The target is a START-like domain-containing protein from Bacteroidota, or possibly one domain of it. Its binding site spans aromatic side chains on a set of strands and a neighboring helix with both acidic and nonpolar residues.

Target sequence: MKTSIIKEQFSIDYILNSSVKILFNRLSCPLGLSEWFADNVTLKDDIFTFHWGKHSQKARLLSVKEPDYIRFKWIDNKANESENDYYFEFQVFQDDLTGDVHLTVTDFASPDEIEDAKILWDTQINDLIRLIGA

Starting binder, an 83-residue helical miniprotein: DEEEEDRARVRRYLKQLRFFYRPFFHRDDDDEDDEELREALSDLREFYRAITEFERRDGGVDERVLAILARIIERFEERLERR

Every structure here is a computed model of the two proteins together, and every outcome is predicted rather than measured. Each variant changes the working design, meaning the best binder so far, and is compared with it.

## Positions 19 and 22

Q: On the binder's first helix, Phe19 lies against target Trp52, His55 and Ser56, and Arg22 against target Gln57 and Trp74. What follows from changing phenylalanine 19 to glutamine and arginine 22 to serine?

A: Predicted binding is essentially unchanged, and neither change is kept. Gln19 still meets target Trp52 and makes a backbone hydrogen bond to Gln57, while Ser22 hydrogen-bonds to target Asp107. These bonds may offset the lost aromatic packing.

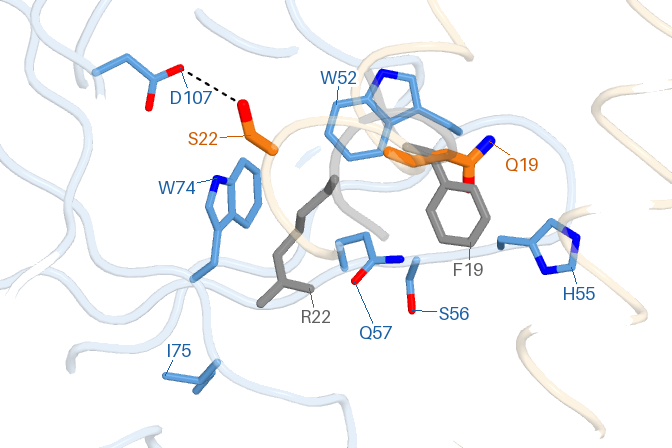
Phenylalanine 19 to glutamine and arginine 22 to serine, with old side chains gray, new ones orange, and target residues including Trp52, Gln57 and Trp74 blue. Each close-up shows one of several predicted models, with close polar atoms joined by dashes; only those that persist from model to model count as bonds in the text.

## Positions 18 and 29

Q: Binder Arg18 rests among target Trp52, Leu120 and Trp121 and hydrogen-bonds to Gln124; the binder's loop residue Asp29 has no lasting contact. What about arginine 18 to lysine with aspartate 29 to methionine?

A: The pair is predicted to be tolerated but is not adopted. Lys18 loses the hydrogen bond and the Leu120 contact, yet still lies along both tryptophans, which may suffice. Met29 stays free.

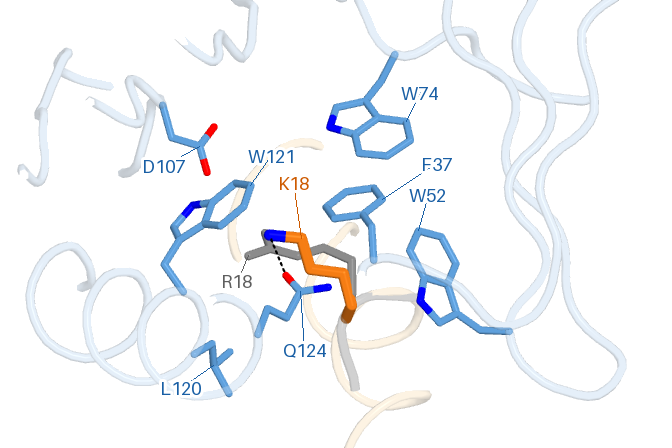
Arginine 18 to lysine, near target Trp52, Trp121 and Gln124.

## Positions 19 and 31

Q: Binder Phe19 touches target Trp52, His55 and Ser56, while the binder's Asp31 sits unengaged in a loop. How do phenylalanine 19 to histidine and aspartate 31 to asparagine fare?

A: Predicted affinity decreases, so both are dropped. His19 hydrogen-bonds to target His55 but leaves Ser56, and Asn31 makes a backbone hydrogen bond to target Lys78. A more polar ring may suit this aromatic patch less well, though neither change is tested alone.

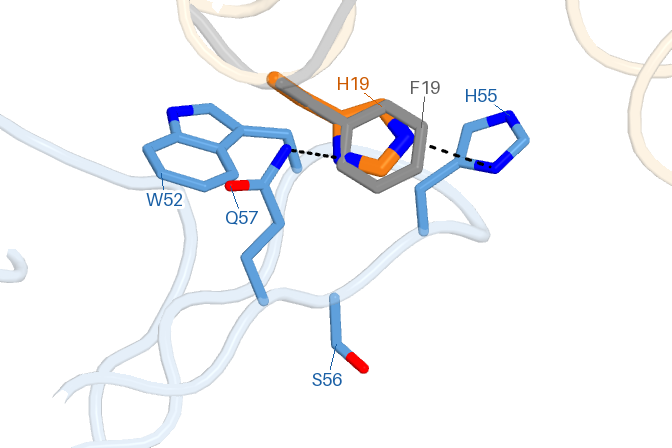
Phenylalanine 19 to histidine, beside target Trp52 and His55.

## Positions 19 and 25

Q: Along the helix from Phe19 and its aromatic partners, binder Phe25 leans on target Glu113. What if phenylalanine 19 to glutamine comes with phenylalanine 25 to asparagine?

A: This variant is expected to be a weaker binder and is set aside. Gln19 retains target Trp52 and His55 but not Ser56, and Asn25 disengages. Removing both rings probably costs packing, with no new hydrogen bonds to compensate.

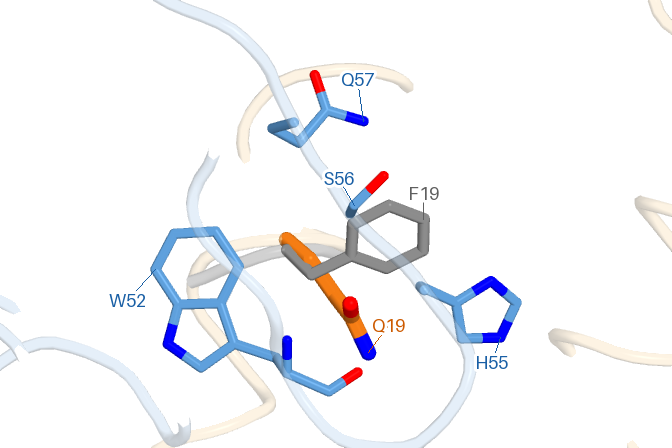
Phenylalanine 19 to glutamine, with target Trp52, His55 and Ser56.

## Positions 31 and 64

Q: Binder Asp31 has no regular partner, and Arg64, on the third helix, meets target Ile119. What do aspartate 31 to serine and arginine 64 to tyrosine do?

A: They are predicted to diminish binding and are discarded. Tyr64 still meets Ile119, and Ser31 grazes target Lys78. Binder Lys15 and Arg18 lose their hydrogen bonds to target Trp52 and Gln124, suggesting that the first helix sits less snugly.

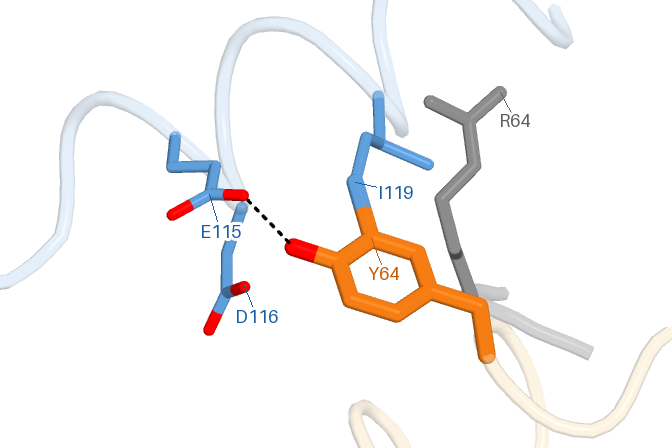
Arginine 64 to tyrosine, near target Asp116 and Ile119.

## Position 22

Q: Binder Arg22 lies across target Gln57 and Trp74. Does changing arginine 22 to tyrosine matter?

A: Predicted binding stays about level, and arginine remains. Tyr22 keeps only the Trp74 contact, while binder Asp31 gains a salt bridge to target Lys78. The positive charge at 22 seems dispensable.

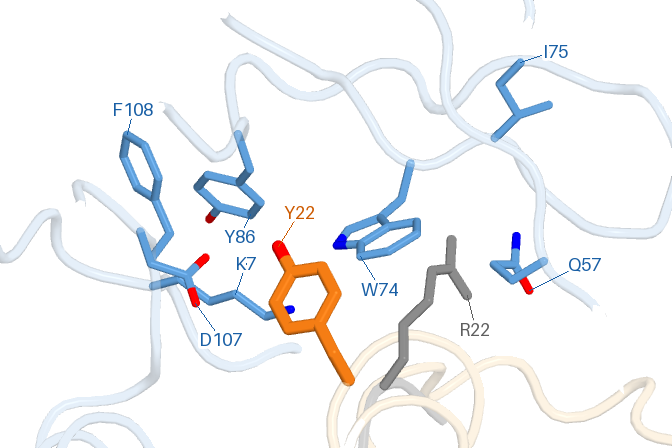
Arginine 22 to tyrosine, beside target Gln57 and Trp74.

## Position 28

Q: The binder's loop residue Asp28 brushes target Thr3 and Ser4. What comes of aspartate 28 to asparagine?

A: The change is predicted to be neutral and is not kept. Asn28 has no lasting contact, and binder Arg22 gains a hydrogen bond to target Gln57. The loop's light touch probably contributes little.

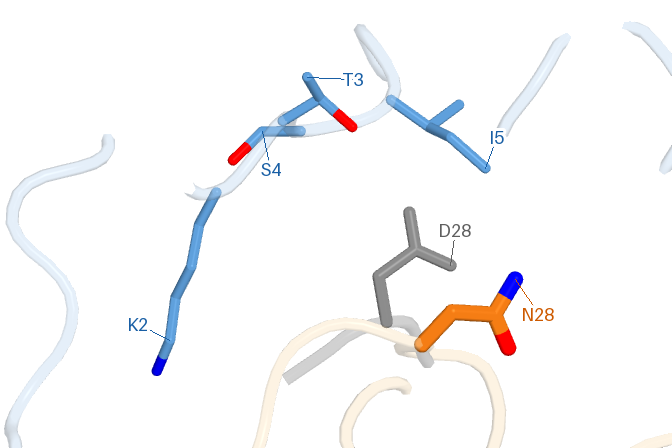
Aspartate 28 to asparagine, near target Thr3 and Ser4.

## Positions 68 and 72

Q: On the binder's third helix, Ile68 presses against target Asp116 and Ile119, whereas Ile72 makes no consistent contact. What about isoleucine 68 to valine with isoleucine 72 to leucine?

A: Predicted binding is improved, and both changes enter the working design. Val68 keeps the same partners, and Leu72 stays off the target. Binder His26 now meets target Trp74 and hydrogen-bonds to Asp107 and the Phe108 backbone, though binder Lys15 loses its backbone bond to target Trp52. Subtle repacking of the helices may be responsible, but neither change can be credited alone.

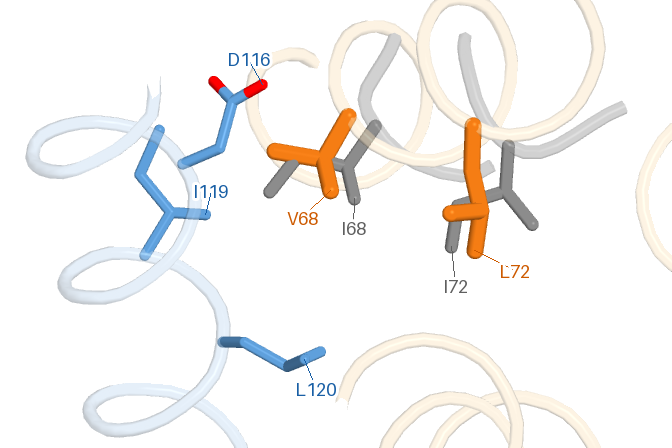
Isoleucine 68 to valine and isoleucine 72 to leucine, with target Asp116, Ile119 and Leu120.

## Positions 18 and 25

Q: Binder Arg18 now contacts target Trp52, Trp121 and Gln124, while Phe25 has no settled partner. What happens with arginine 18 to glutamine and phenylalanine 25 to serine?

A: Predicted affinity holds steady, so the working design stands. Gln18 hydrogen-bonds to target Thr123, and Ser25 makes a backbone bond to target Lys7. Such gains may balance binder Tyr21 losing its hold on target Glu113 and Asp116.

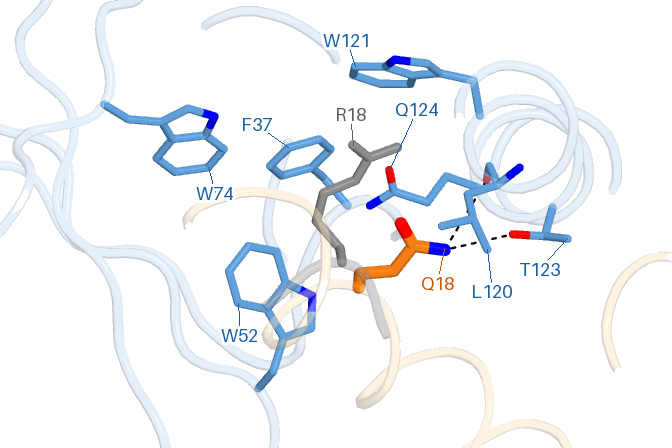
Arginine 18 to glutamine, near target Trp52, Thr123 and Gln124.

## Positions 11 and 30

Q: Arg11, on the binder's first helix, sits near the like-charged target Arg130, and loop residue Asp30 skims the start of the target chain. How do arginine 11 to lysine and aspartate 30 to glycine fare?

A: Predicted binding is unchanged, and neither is retained. Both new residues are clear of the target. Any relief from repulsion may be small, or offset by the lost salt bridge between binder Asp28 and target Lys2.

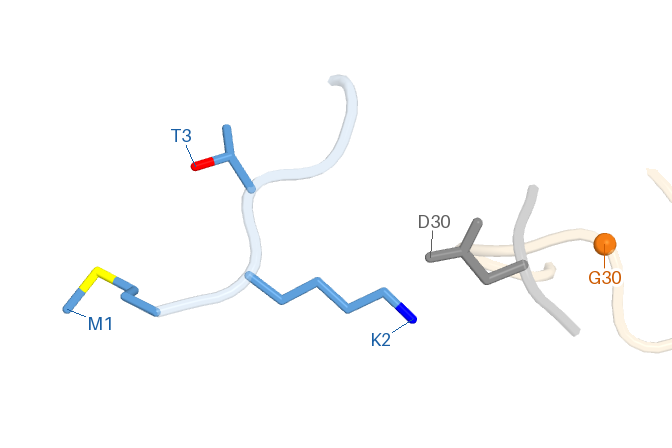
Aspartate 30 to glycine, beside target Met1, Lys2 and Thr3.

## Position 16

Q: Gln16, on the binder's first helix, touches target Trp52. What does glutamine 16 to methionine do?

A: It is predicted to be tolerated, without earning a place. Met16 also reaches target His55, but binder Lys15 no longer rests on Trp52, so gains and losses plausibly cancel.

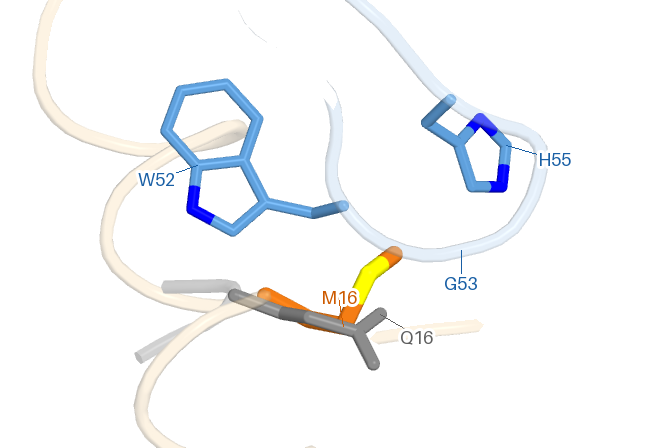
Glutamine 16 to methionine, with target Trp52 and His55.

## Positions 25 and 51

Q: Neither binder Phe25 nor Ile51, on the second helix, reliably touches the target. What follows from phenylalanine 25 to serine and isoleucine 51 to valine?

A: The variant is expected to bind about equally well and is not carried forward. Ser25 only brushes target Lys7, Phe108, Ala109 and Glu113, and Val51 makes no contact. Bulk at these positions appears unnecessary in this design.

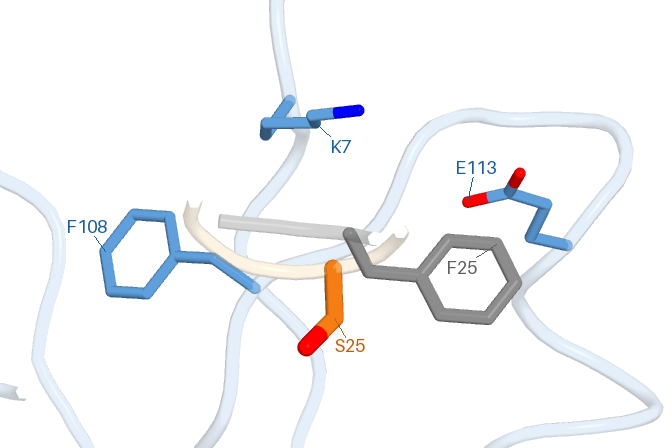
Phenylalanine 25 to serine, near target Lys7, Phe108 and Glu113.

## Position 22 revisited

Q: In the current working design, Arg22 has no stable contact with the target. What about arginine 22 to isoleucine?

A: This change is predicted to boost binding and joins the working design. Ile22 nestles against target Trp52, Gln57 and Trp74, and binder Lys15 regains its backbone hydrogen bond to Trp52. A compact nonpolar side chain probably fits between the tryptophans better than arginine does. Serine and tyrosine, tried on the earlier design, reach Trp74 but not Trp52.

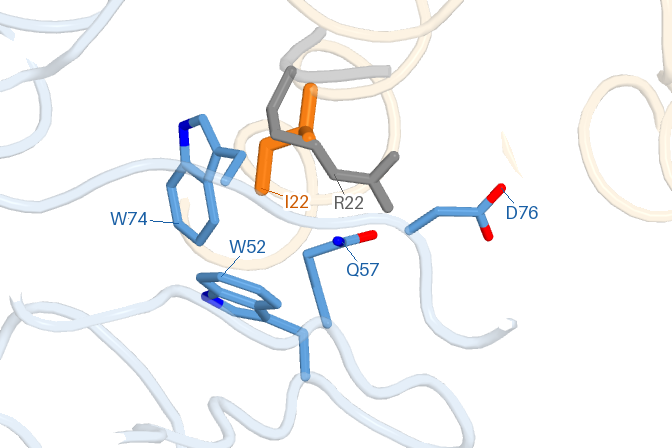
Arginine 22 to isoleucine, among target Trp52, Gln57 and Trp74.

## Position 65

Q: Val65, on the binder's third helix, lightly touches target Ile119 and Thr123. What comes of valine 65 to leucine?

A: Predicted binding is reduced, so valine stays. Leu65 makes fuller contact with Thr123, which does not explain the loss; the longer side chain may crowd the helices.

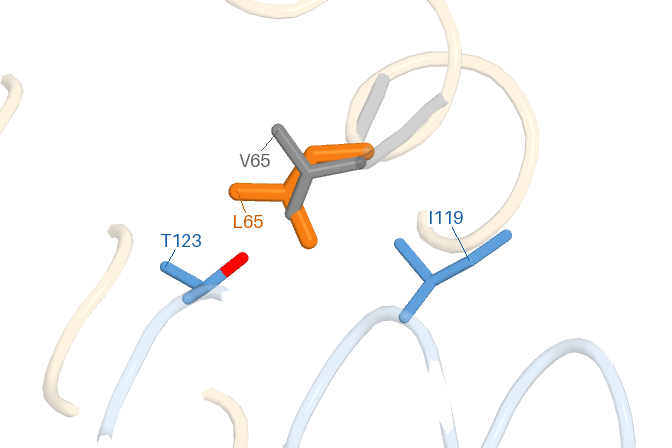
Valine 65 to leucine, beside target Ile119 and Thr123.

## Positions 18 and 24

Q: Binder Arg18 lies among target Phe37, Trp52, Leu120, Trp121 and Gln124, while Phe24 grazes target Glu113. How do arginine 18 to tyrosine and phenylalanine 24 to methionine fare?

A: Predicted affinity is about the same, and neither is adopted. The binder shifts, with Tyr18 hydrogen-bonding to target Asp107 and Trp121, and Met24 out of contact. Binder Lys15 trades its salt bridge with target Asp39 for one with Asp127, apparently giving a different but comparable fit.

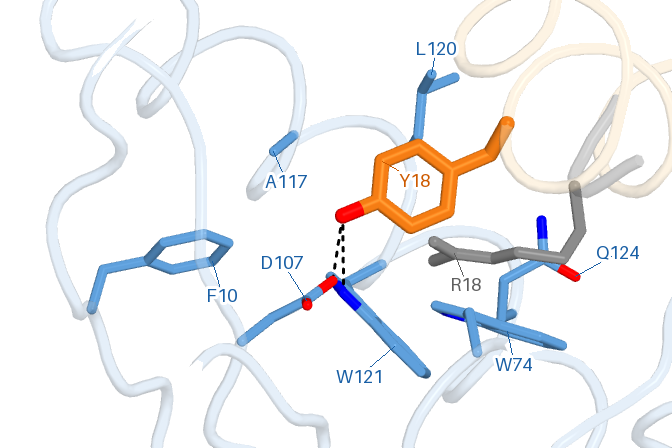
Arginine 18 to tyrosine, near target Asp107, Leu120 and Trp121.

## Positions 20 and 21

Q: Binder Phe20 rests on target His55, and Tyr21 on Ala117 and Leu120 of the target helix. What happens with phenylalanine 20 to aspartate and tyrosine 21 to phenylalanine?

A: The pair is predicted to be severely damaging and is rejected. Asp20 hydrogen-bonds to His55, but the binder moves, Phe21 loses contact, and binder Lys15 leaves target Phe37, Ala38 and Asp39. Replacing a ring with a charge, removing the tyrosine hydroxyl, or both may unseat the helix.

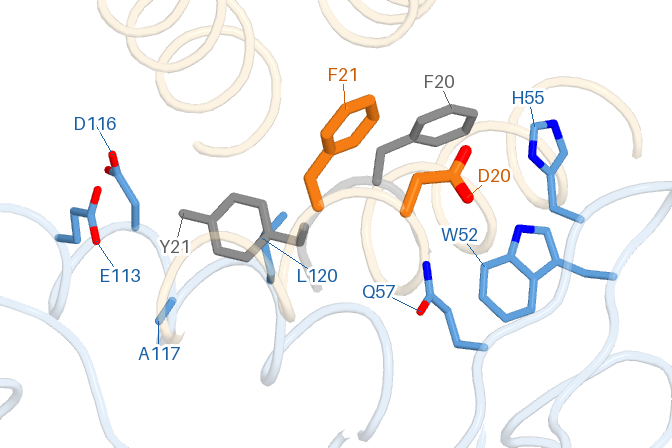
Phenylalanine 20 to aspartate and tyrosine 21 to phenylalanine, with target His55, Ala117 and Leu120.

## Position 26

Q: His26, late in the binder's first helix, touches target Trp74. Does changing histidine 26 to valine matter?

A: Predicted binding hardly moves, and the change is not kept. Val26 meets target Trp74 and Asp76, so a small nonpolar group seems merely to match histidine.

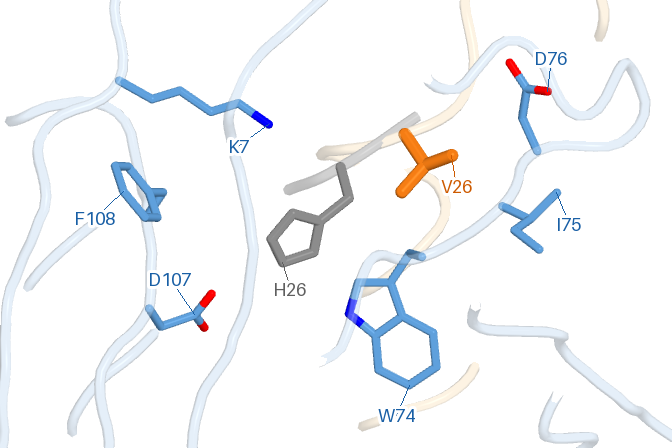
Histidine 26 to valine, beside target Trp74 and Asp76.

## Positions 23 and 26

Q: Binder Pro23 sits within the first helix without engaging the target, and His26 lies against target Trp74. What do proline 23 to arginine and histidine 26 to phenylalanine do?

A: Together they are predicted to be advantageous, and both are kept. Phe26 spans target Lys7, Trp74 and Tyr86, while Arg23 stays free and binder Ile22 loses touch with target Trp52. The nonpolar ring may cover this patch better, and removing proline may steady the helix; their contributions cannot be separated.

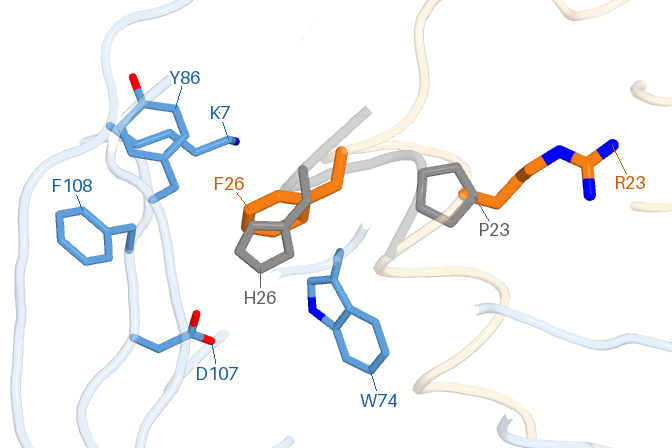
Proline 23 to arginine and histidine 26 to phenylalanine, with target Lys7, Trp74 and Tyr86.

## The resulting design

The best design overall carries Ile22, Arg23, Phe26, Val68 and Leu72, and is expected to be a far stronger binder than the starting one.

Final sequence: DEEEEDRARVRRYLKQLRFFYIRFFFRDDDDEDDEELREALSDLREFYRAITEFERRDGGVDERVLAVLARLIERFEERLERR

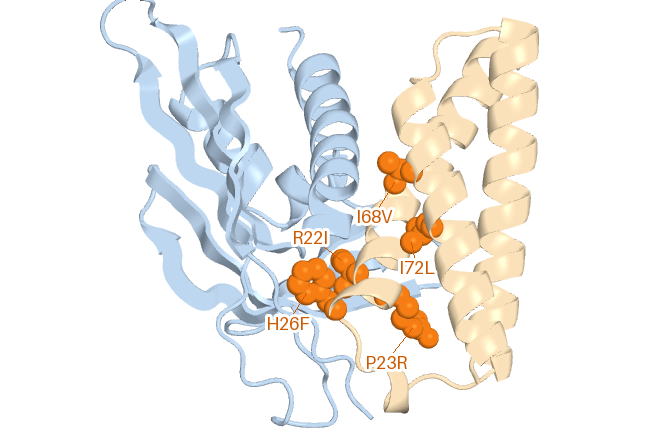
The whole final complex, with the target pale blue, the binder pale orange, and side chains that differ from the start as orange spheres.

## What this target wants

The predictions favor a first helix that presents nonpolar side chains to the target's aromatic strands. Binder Phe19 and Phe20 cover the patch around target Trp52 and His55, a compact branched residue at 22 meets target Gln57 and Trp74, and phenylalanine at 26, introduced alongside removal of the proline at 23, extends to target Tyr86. Binder Tyr21 and Arg18 reach the target helix around Leu120, although position 18 accepts lysine, glutamine or tyrosine in the pairs tried. On the binder's third helix, the models favor small valines at 65 and 68, facing target Thr123 and Ile119, with leucine at 72.

The predictions argue against leucine at 65, tyrosine at 64 paired with serine at 31, and above all aspartate at 20 paired with phenylalanine at 21. Variants with a polar residue at 19 at best break even, and those altering the loop at 28 to 31 bring no predicted gain.